# Designing a nanobody against an Hpt domain-containing protein

The target is an Hpt domain-containing protein from an Anaerolineales bacterium.

Target sequence: MTEIMQELTGIGDRTPDEPLDFGRLTQTLGNELVEQLPFLLGSLLDEVPVQMSQIGYAIKADAWPEGVRMAHGLKGTSRWFAADALELAALELEEACRVENLHAAERGLLKVKLEAARLREWLERYTAHS

Starting nanobody, numbered sequentially along the chain: DVQLVESGGGLVHPGGSLRLSCAASGRTSRILITGWFRQAPGKDREFVAAIAIINGATYYADSVQGRFTISRDNDKNSVYLQMNSLKPEDTAVYYCAAKKGFFGYDVAEAYNYWGRGTQVTVSS

Predicted complex (target, then binder):
């Protein structure tokens, strides 16, 4: 685990930009759940596109409070996984929905998509080296 | 394929305490959140508390914050609701529920599995 993280962070990456803080995550999950990490994180990442589509629909229907609620949930779940970049993207989307700013919300949705993709790529590398 | 069985309900005076238990069996490996909902006669079912498997994060409805505590015992595959300082307004059927997804911890429609409920009555 530590060796895999060191290898991943040393190739073409900036250490502060890692999509998941593995050290902090392993402190919160415990040994049993760390073994289930591919399932747990994969499940989150599979749900993100559905949440983004629902937020997009809510925005088009002027249901901004629903957008706030869903972005808030994504922010909290990202925090559970120590996925700071995804959490920040979700926070920005939540705030855009709170102020009902369509342009900012569309940027927020794009940023959530990009950060979720970075996290999925991290997971693929993680499982390939396990 | 998941079965939830509640226990621990009963009659208690205001100010008293009860501890509800929810035992899960079956294919529980996909359960990510377990929670409690309640329904008083003539009212909609409402969220009470939830606990997430990944870090033990807990959530409470405002009406029970500070009085109720949700916890879990992974060895026994069980979730508990400690209810202190009970009020007549807490009188309801309490349902244990479990869900496979991460989102909607306070949305009853997001929960996949439900127990049959246990009655809690708070009366003088």
């Amino acid at each position: 685990m530590t060796e895999i993280m060191q290898e991943l962070t040393g190739i073409g990456d900036r250490t502060p930009d890692e999509p998941l803080d593995f050290g902090r995550l392993t402190q919160t999950l415990g040994n049993e759940l760390v073994e289930q990490l591919p399932f747990l994180l994969g499940s989150l990442l599979d749900e993100v596109p559905v949440q983004m589509s629902q937020i997009g629909y809510a925005i088009k229907a002027d249901a901004w409070p629903e957008g706030v609620r869903m972005a808030h949930g994504l922010k909290g779940t990202s925090r559970w996984f120590a996925a700071d970049a995804l959490e920040l993207a979700a926070l920005e989307l939540e705030e855009a929905c709170r102020v009902e700013n369509l342009h900012a919300a569309e940027r927020g949705l794009l940023k959530v998509k990009l950060e979720a993709a970075r996290l999925r790529e991290w997971l693929e590398r993680y499982t390939a080296h396990s | 394929d998941v079965q939830l069985v509640e226990s621990g309900g009963g009659l208690v005076h205001p100010g008293g305490s009860l501890r509800l238990s929810c035992a899960a069996s079956g294919r529980t490996s996909r359960i990510l959140i377990t929670g409690w909902f309640r329904q008083a006669p003539g009212k909609d079912r409402e969220f009470v508390a939830a606990i997430a498997i990944i870090n033990g994060a807990t959530y409470y409805a405002d009406s029970v914050q500070g009085r109720f505590t949700i916890s879990r015992d992974n060895d026994k595959n069980s979730v508990y609701l400690q209810m202190n300082s009970l009020k007549p307004e807490d009188t309801a059927v309490y349902y244990c529920a479990a869900k496979k997804g991460f989102f909607g911890y306070d949305v009853a429609e997001a929960y996949n599995y439900w127990g049959r409920g246990t009655q809690v009555t708070v009366s003088s």

All structures and binding effects here are computed, and only experiments could confirm them.

## Ile54Val/Phe103Leu/Gly104Asn

What do three substitutions across two loops do? In CDR2, Ile54 rests on target Leu29, Trp80 and Phe81. In CDR3, Phe103 lies against target Leu44, Glu47, Gln51, Gly73, Leu74 and Thr77, while Gly104 has no lasting contact.

Predicted affinity rises sharply, and all three are carried forward. Val54 meets target Leu33 and Trp80, Leu103 adds a backbone hydrogen bond to Glu47, and Asn104 hydrogen-bonds to Gln54. Binder Lys99 also gains a salt bridge to Glu47. Better seating of CDR3 may be responsible, but this step cannot credit any one substitution.

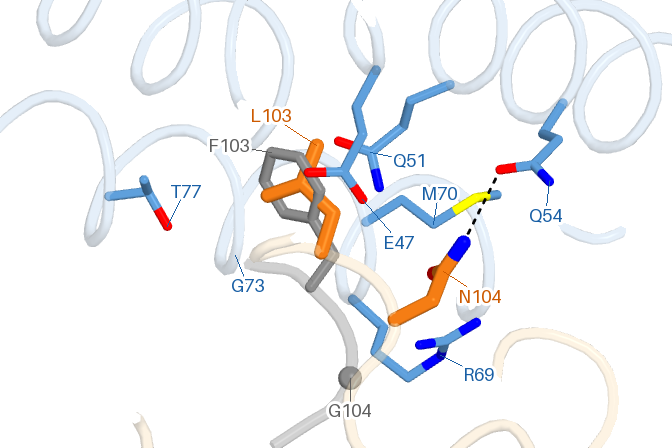
Phe103Leu and Gly104Asn, with old side chains in gray, new ones in orange and target residues, including Glu47, Gln51 and Gln54, in blue. Here and below, any dashes link polar atoms that lie close in one sampled model; some don't hold up in repeat predictions, and the text doesn't count them.

## Leu103Ile

Can an isomer stand in for leucine? Binder Leu103 contacts target Leu44, Glu47, Gln51 and Leu74.

The variant is predicted to bind far more weakly, so leucine stays. No reliable pose emerges. Isoleucine branches closer to the backbone, which may be awkward where that backbone hydrogen-bonds to Glu47.

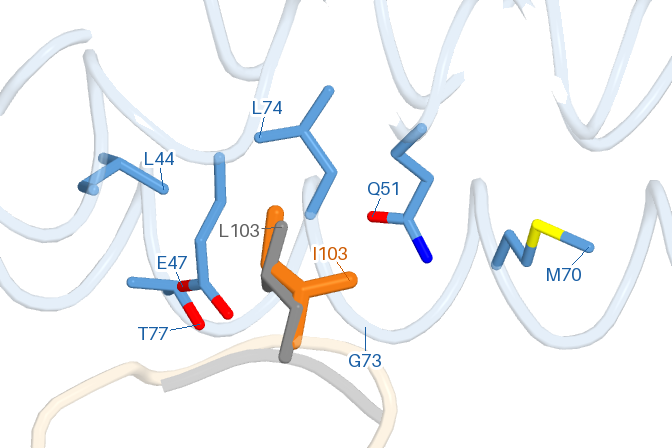
Leu103Ile near target Leu44, Glu47, Gln51 and Leu74.

## Ser29Thr

Does an extra methyl group matter in CDR1? Binder Ser29 only grazes target Phe39.

Computed binding holds level, and serine remains. Threonine makes the same glancing contact, probably too slight for a methyl to count.

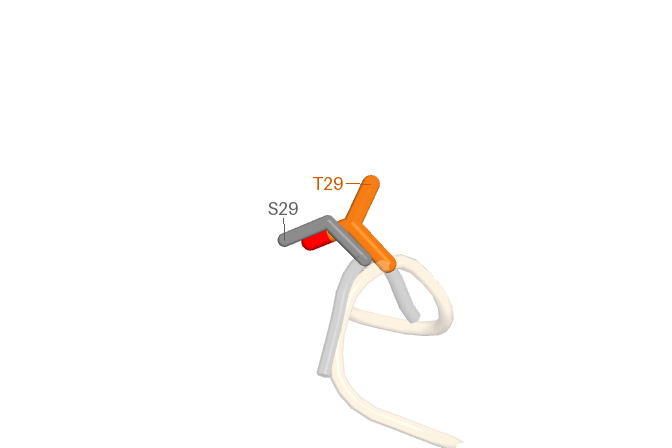
Ser29Thr, with no target residue near enough to draw.

## Ser29Asp

What about a negative charge on binder Ser29, at the fringe of target Phe39?

Predicted affinity is essentially unchanged, and the substitution is dropped. Aspartate hardly reaches Phe39 either, although binder Asp106 now touches target Arg69. Position 29 likely faces mostly solvent.

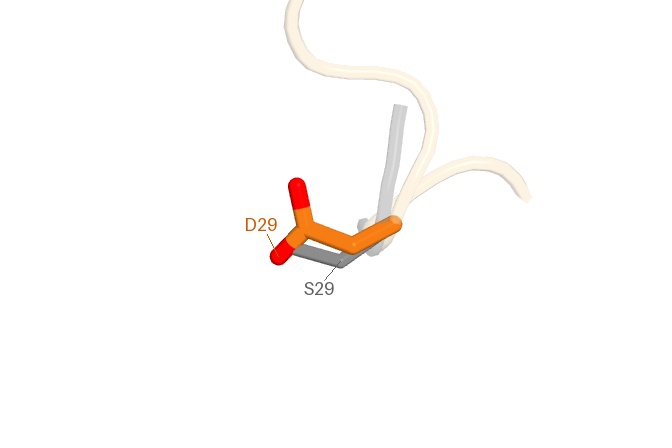
Ser29Asp, with no target residue within drawing range.

## Arg30Pro

How does CDR1 take to a rigid proline? Binder Arg30 leans on target Phe39.

The two designs perform alike in silico, so arginine stays. Proline largely gives up Phe39, while binder Asp106 again meets target Arg69. The arginine contact seems to be worth little.

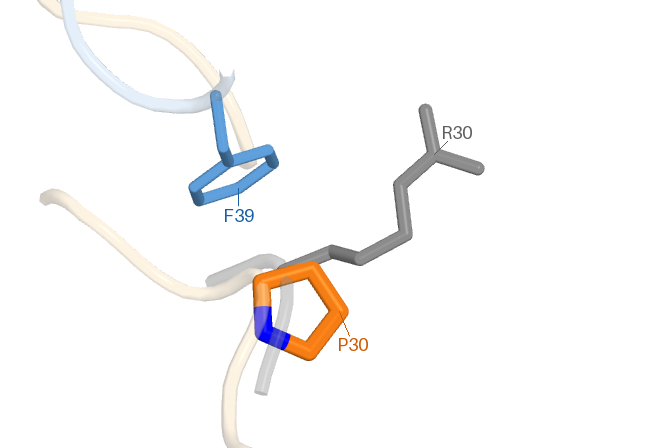
Arg30Pro beside target Phe39.

## Asn55Tyr/Phe102Gln/Asn104Leu

What if polar and nonpolar residues trade places? Binder Asn55 touches target Trp80, and Asn104 hydrogen-bonds to Gln54. Binder Phe102 nestles among target Leu40, Leu44, Thr77, Trp80 and Phe81.

Computed binding goes down, and none is kept. Tyr55 reaches target Trp80 and Phe81, and Leu104 exchanges the hydrogen bond for contact with Met70. Gln102 hydrogen-bonds to the backbone of target Leu40 and retains its backbone bond to Glu47, but of the ring's packing only Phe81 survives. Losing that hydrophobic filling is a plausible cause, though it is not tested alone.

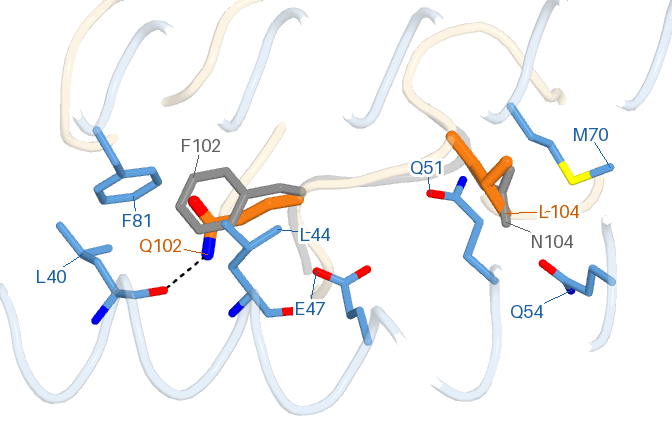
Phe102Gln and Asn104Leu near target Leu40, Leu44, Gln54, Met70 and Phe81.

## Asn55Ile

How does an aliphatic side chain fare in place of binder Asn55, which sits against target Trp80?

It outperforms asparagine in silico, making this the best design so far. Ile55 settles on target Leu29 and Phe81, and its neighbors adjust: Val54 moves from Leu33 and Trp80 to Leu40, Ala57 meets Trp80, and Phe102 trades Trp80 for Ser43. This greasy patch probably suits a hydrocarbon better than an amide that prefers water.

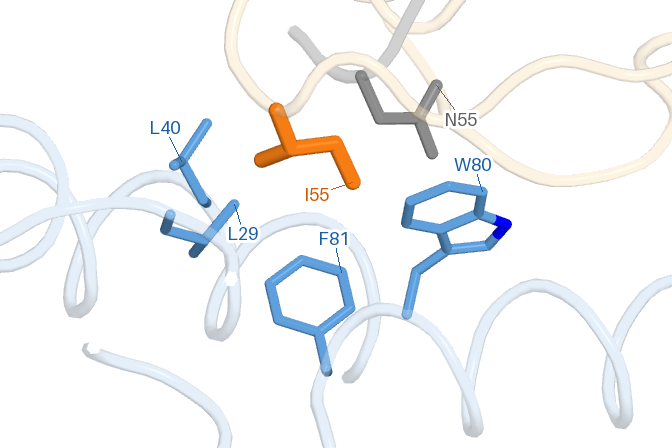
Asn55Ile among target Leu29, Leu40, Trp80 and Phe81.

## Tyr105Trp

Would a larger ring change things in CDR3? Binder Tyr105 lies over target Gly73.

Predicted affinity stays about where it was, and tyrosine is retained. Tryptophan covers the same glycine and finds no further partner, suggesting that either flat ring will do.

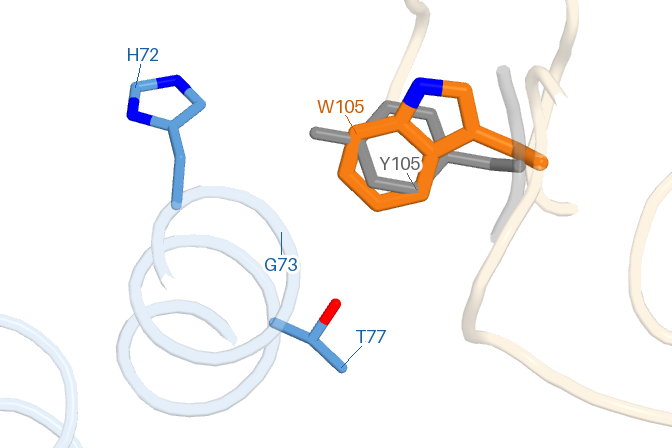
Tyr105Trp near target His72, Gly73 and Thr77.

## Ala57Gln

What does a longer, polar side chain do in CDR2? Binder Ala57 rests on target Trp80.

Computed binding shows no real change, so Ala57 stays. Glutamine keeps the contact and adds a hydrogen bond to Trp80, but binder Phe102 loses target Ser43 and Tyr105 loses Gly73. The gain and losses may cancel.

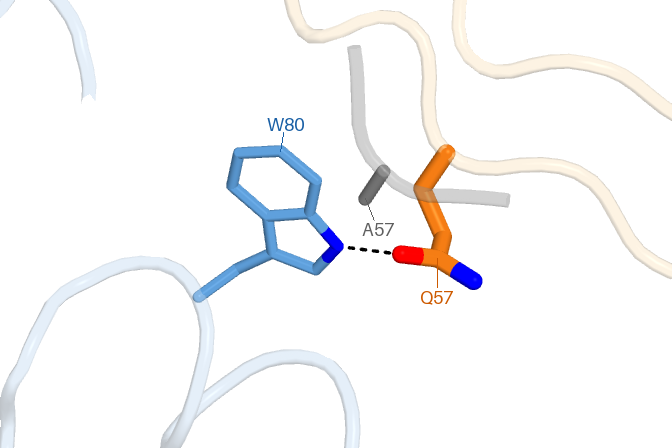
Ala57Gln next to target Trp80.

## Leu103Glu

Can glutamate replace binder Leu103, amid target Leu44, Glu47, Gln51 and Leu74?

Predicted affinity falls steeply, and the substitution is discarded. The complex has no trustworthy pose. A carboxylate here would presumably be partly buried among leucines and repelled by Glu47.

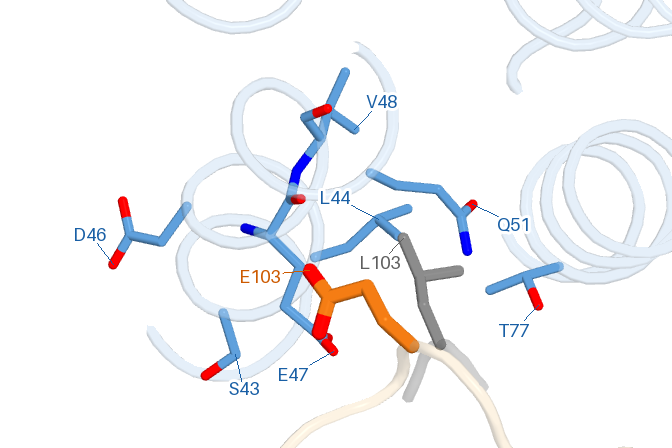
Leu103Glu laid onto the earlier design's pose, near target Leu44, Asp46, Glu47 and Val48.

## Lys99Asn

What happens without the charge at the base of CDR3? In the best design so far, binder Lys99 only brushes target Glu47.

The variant underperforms in silico, so lysine stays. Asn99 makes no steady contact, and binder Asn104 loses hydrogen bonds to target Gln51 and Gln54, although Val54 gains Leu33 and Leu103 gains Val48. Lysine may attract Glu47 from a distance or help hold the loop in position.

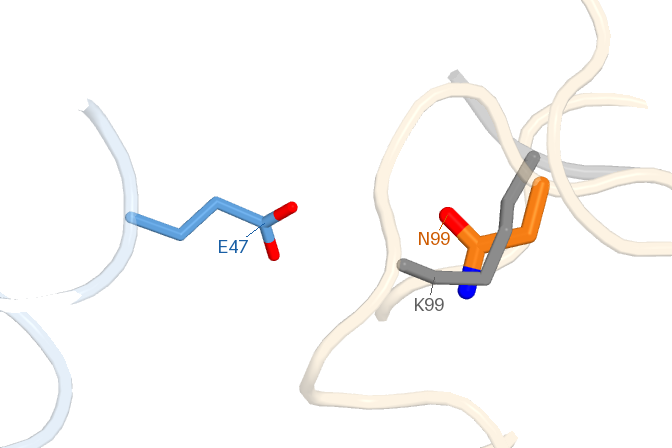
Lys99Asn near target Glu47.

## Ala57Gly

And if binder Ala57 gives up the methyl group that touches target Trp80?

The nanobody is predicted to bind more tightly, and glycine is carried forward. Gly57 scarcely meets Trp80, but binder Tyr59 now lies against it, and Asn104 gains a hydrogen bond to target Arg69. Since the larger glutamine was tolerated, simple crowding is an unlikely explanation. Glycine's backbone freedom may let the loop settle differently.

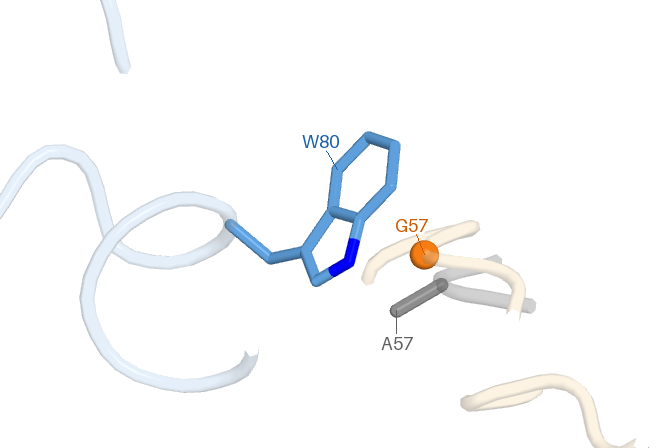
Ala57Gly beside target Trp80.

## Leu103Phe

How does the original phenylalanine do in this newer setting? Binder Leu103 now touches target Leu44, Glu47, Gln51, Leu74 and Thr77.

Computed binding goes down sharply, so leucine remains. The ring reaches target Val48 and Gly73, but loses Thr77 and the backbone bond to Glu47. Binder Asn104 lets go of target Gln51 and Tyr105 of Gly73, while Tyr59 gains a hydrogen bond to the Thr77 backbone. The bulkier residue seems to displace CDR3, which suggests leucine contributed to the first step's gain.

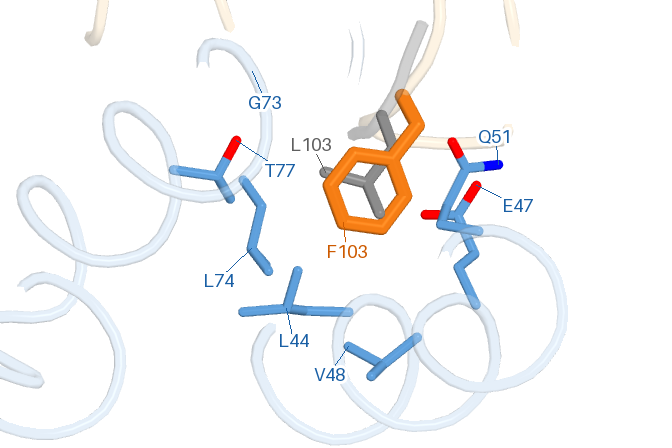
Leu103Phe among target Leu44, Glu47, Val48, Gly73 and Leu74.

## Phe102Tyr/Leu103Ile/Asn104Gln

Do three conservative substitutions in a row make a difference? Binder Phe102 contacts target Leu40, Leu44, Thr77 and Phe81, Leu103 sits against Leu44 and Leu74, and Asn104 hydrogen-bonds to Gln51 and Arg69.

This trio underperforms by a wide margin in silico and is set aside. Tyr102 stays well packed and hydrogen-bonds to the backbone of target Leu40. Ile103 keeps its backbone bond to Glu47 but leaves both target leucines, shifting toward Val50, and Gln104 loses both hydrogen bonds. Isoleucine is the likeliest cause, given its earlier result alone, though the others may contribute.

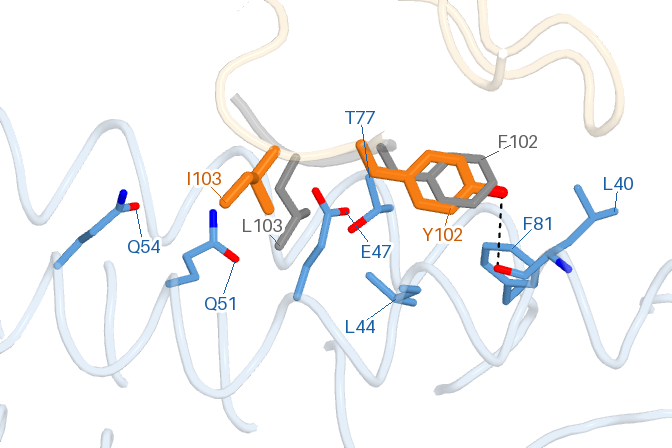
Phe102Tyr and Leu103Ile near target Leu40, Leu44, Glu47, Gln51 and Phe81.

## Val107Asp

What does an acid do near a target arginine? Binder Val107 is at the edge of target Arg69's reach.

Predicted affinity hardly moves, and valine stays. Asp107 forms no salt bridge, probably because it is too peripheral. Elsewhere, binder Leu103 gains target Val48, while Ile55 loses Trp80 and Asn104 its bond to Arg69.

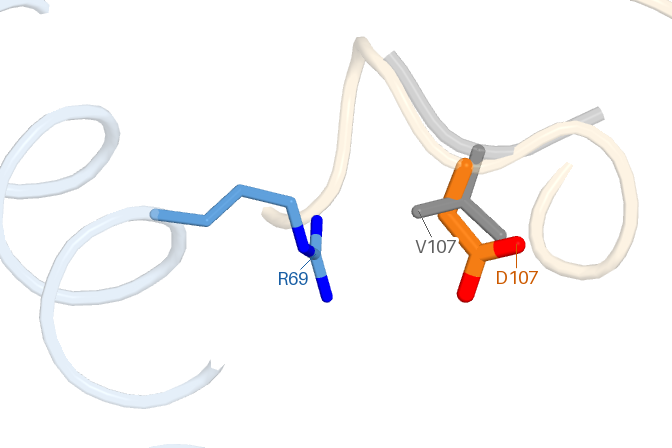
Val107Asp near target Arg69.

## Asp106His

Can histidine take over from binder Asp106, which lies against target Arg69 and forms a salt bridge with it?

The variant is predicted to bind more weakly, so aspartate is kept. His106 still touches and hydrogen-bonds to Arg69, but the salt bridge is gone, as is binder Asn104's bond to that arginine. New CDR2 contacts with target Trp80 and Thr77 do not compensate. The charge pairing likely matters.

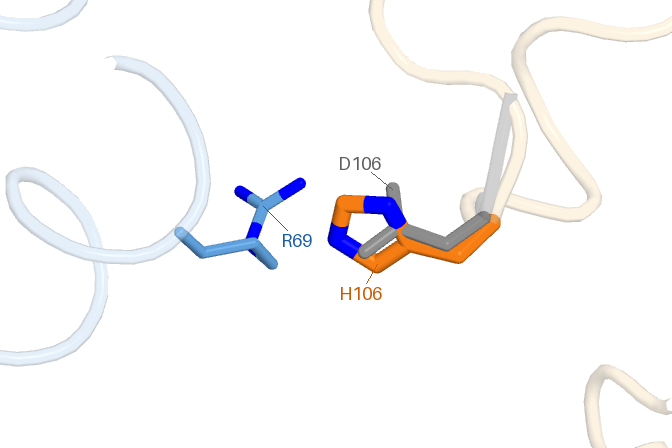
Asp106His beside target Arg69.

## Ile55Ser/Thr58Trp/Leu103Ser

What comes of two serines and a tryptophan? Binder Ile55 covers target Leu29, Trp80 and Phe81, Thr58 skims Trp80, and Leu103 fills the space by Leu44, Leu74 and Thr77.

Computed binding goes down a long way, and all three are dropped. No dependable pose is found. Shrinking two hydrophobic anchors probably explains it, but the individual effects, including tryptophan's, cannot be separated.

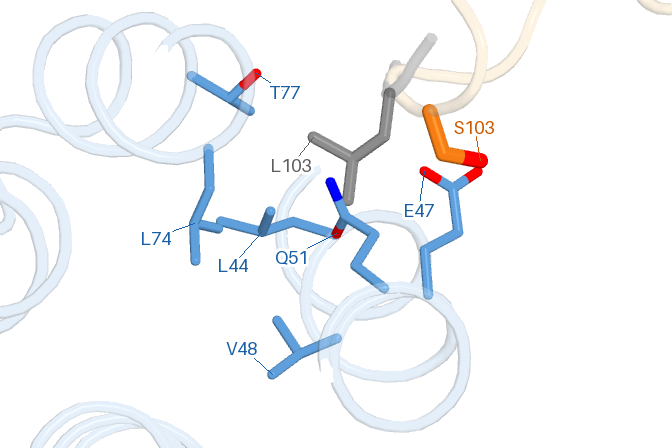
Leu103Ser near target Leu44, Glu47, Leu74 and Thr77.

## Ile54Val/Asn55Ile/Ala57Gly/Phe103Leu/Gly104Asn

The best design overall carries these five substitutions. It is predicted to bind far more tightly than the starting nanobody, with a confidently modelled interface.

Final sequence: DVQLVESGGGLVHPGGSLRLSCAASGRTSRILITGWFRQAPGKDREFVAAIAIVIGGTYYADSVQGRFTISRDNDKNSVYLQMNSLKPEDTAVYYCAAKKGFLNYDVAEAYNYWGRGTQVTVSS

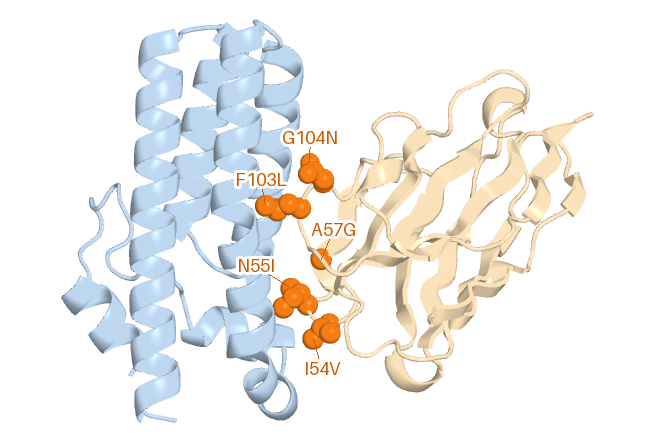
The final complex, with the target pale blue, the binder pale orange and side chains that differ from the start as orange spheres.

## What this target wants from a binder

The predictions favor two hydrophobic CDR3 anchors set against the target's helices, both with backbone hydrogen bonds to target Glu47. Binder Phe102 supplies a ring for target Leu40, Leu44, Thr77 and Phe81, though it was never varied alone. Position 103, against target Leu44 and Leu74, favors leucine specifically. Isoleucine, phenylalanine and glutamate each sharply lower predicted affinity, so avoid early branching, extra bulk and negative charge there.

In CDR2, the models favor aliphatic side chains, Val54 and Ile55, on the patch formed by target Leu29, Leu33, Leu40, Trp80 and Phe81. They also prefer glycine at binder position 57, with Tyr59 resting on Trp80.

Around this core, they favor keeping complementary polar partners: binder Asp106 for target Arg69, Lys99 near Glu47, and Asn104 hydrogen-bonding to Gln51 and Arg69, although Asn104's own contribution was never isolated. The substitutions tried at binder positions 29, 30, 105 and 107 make little computed difference.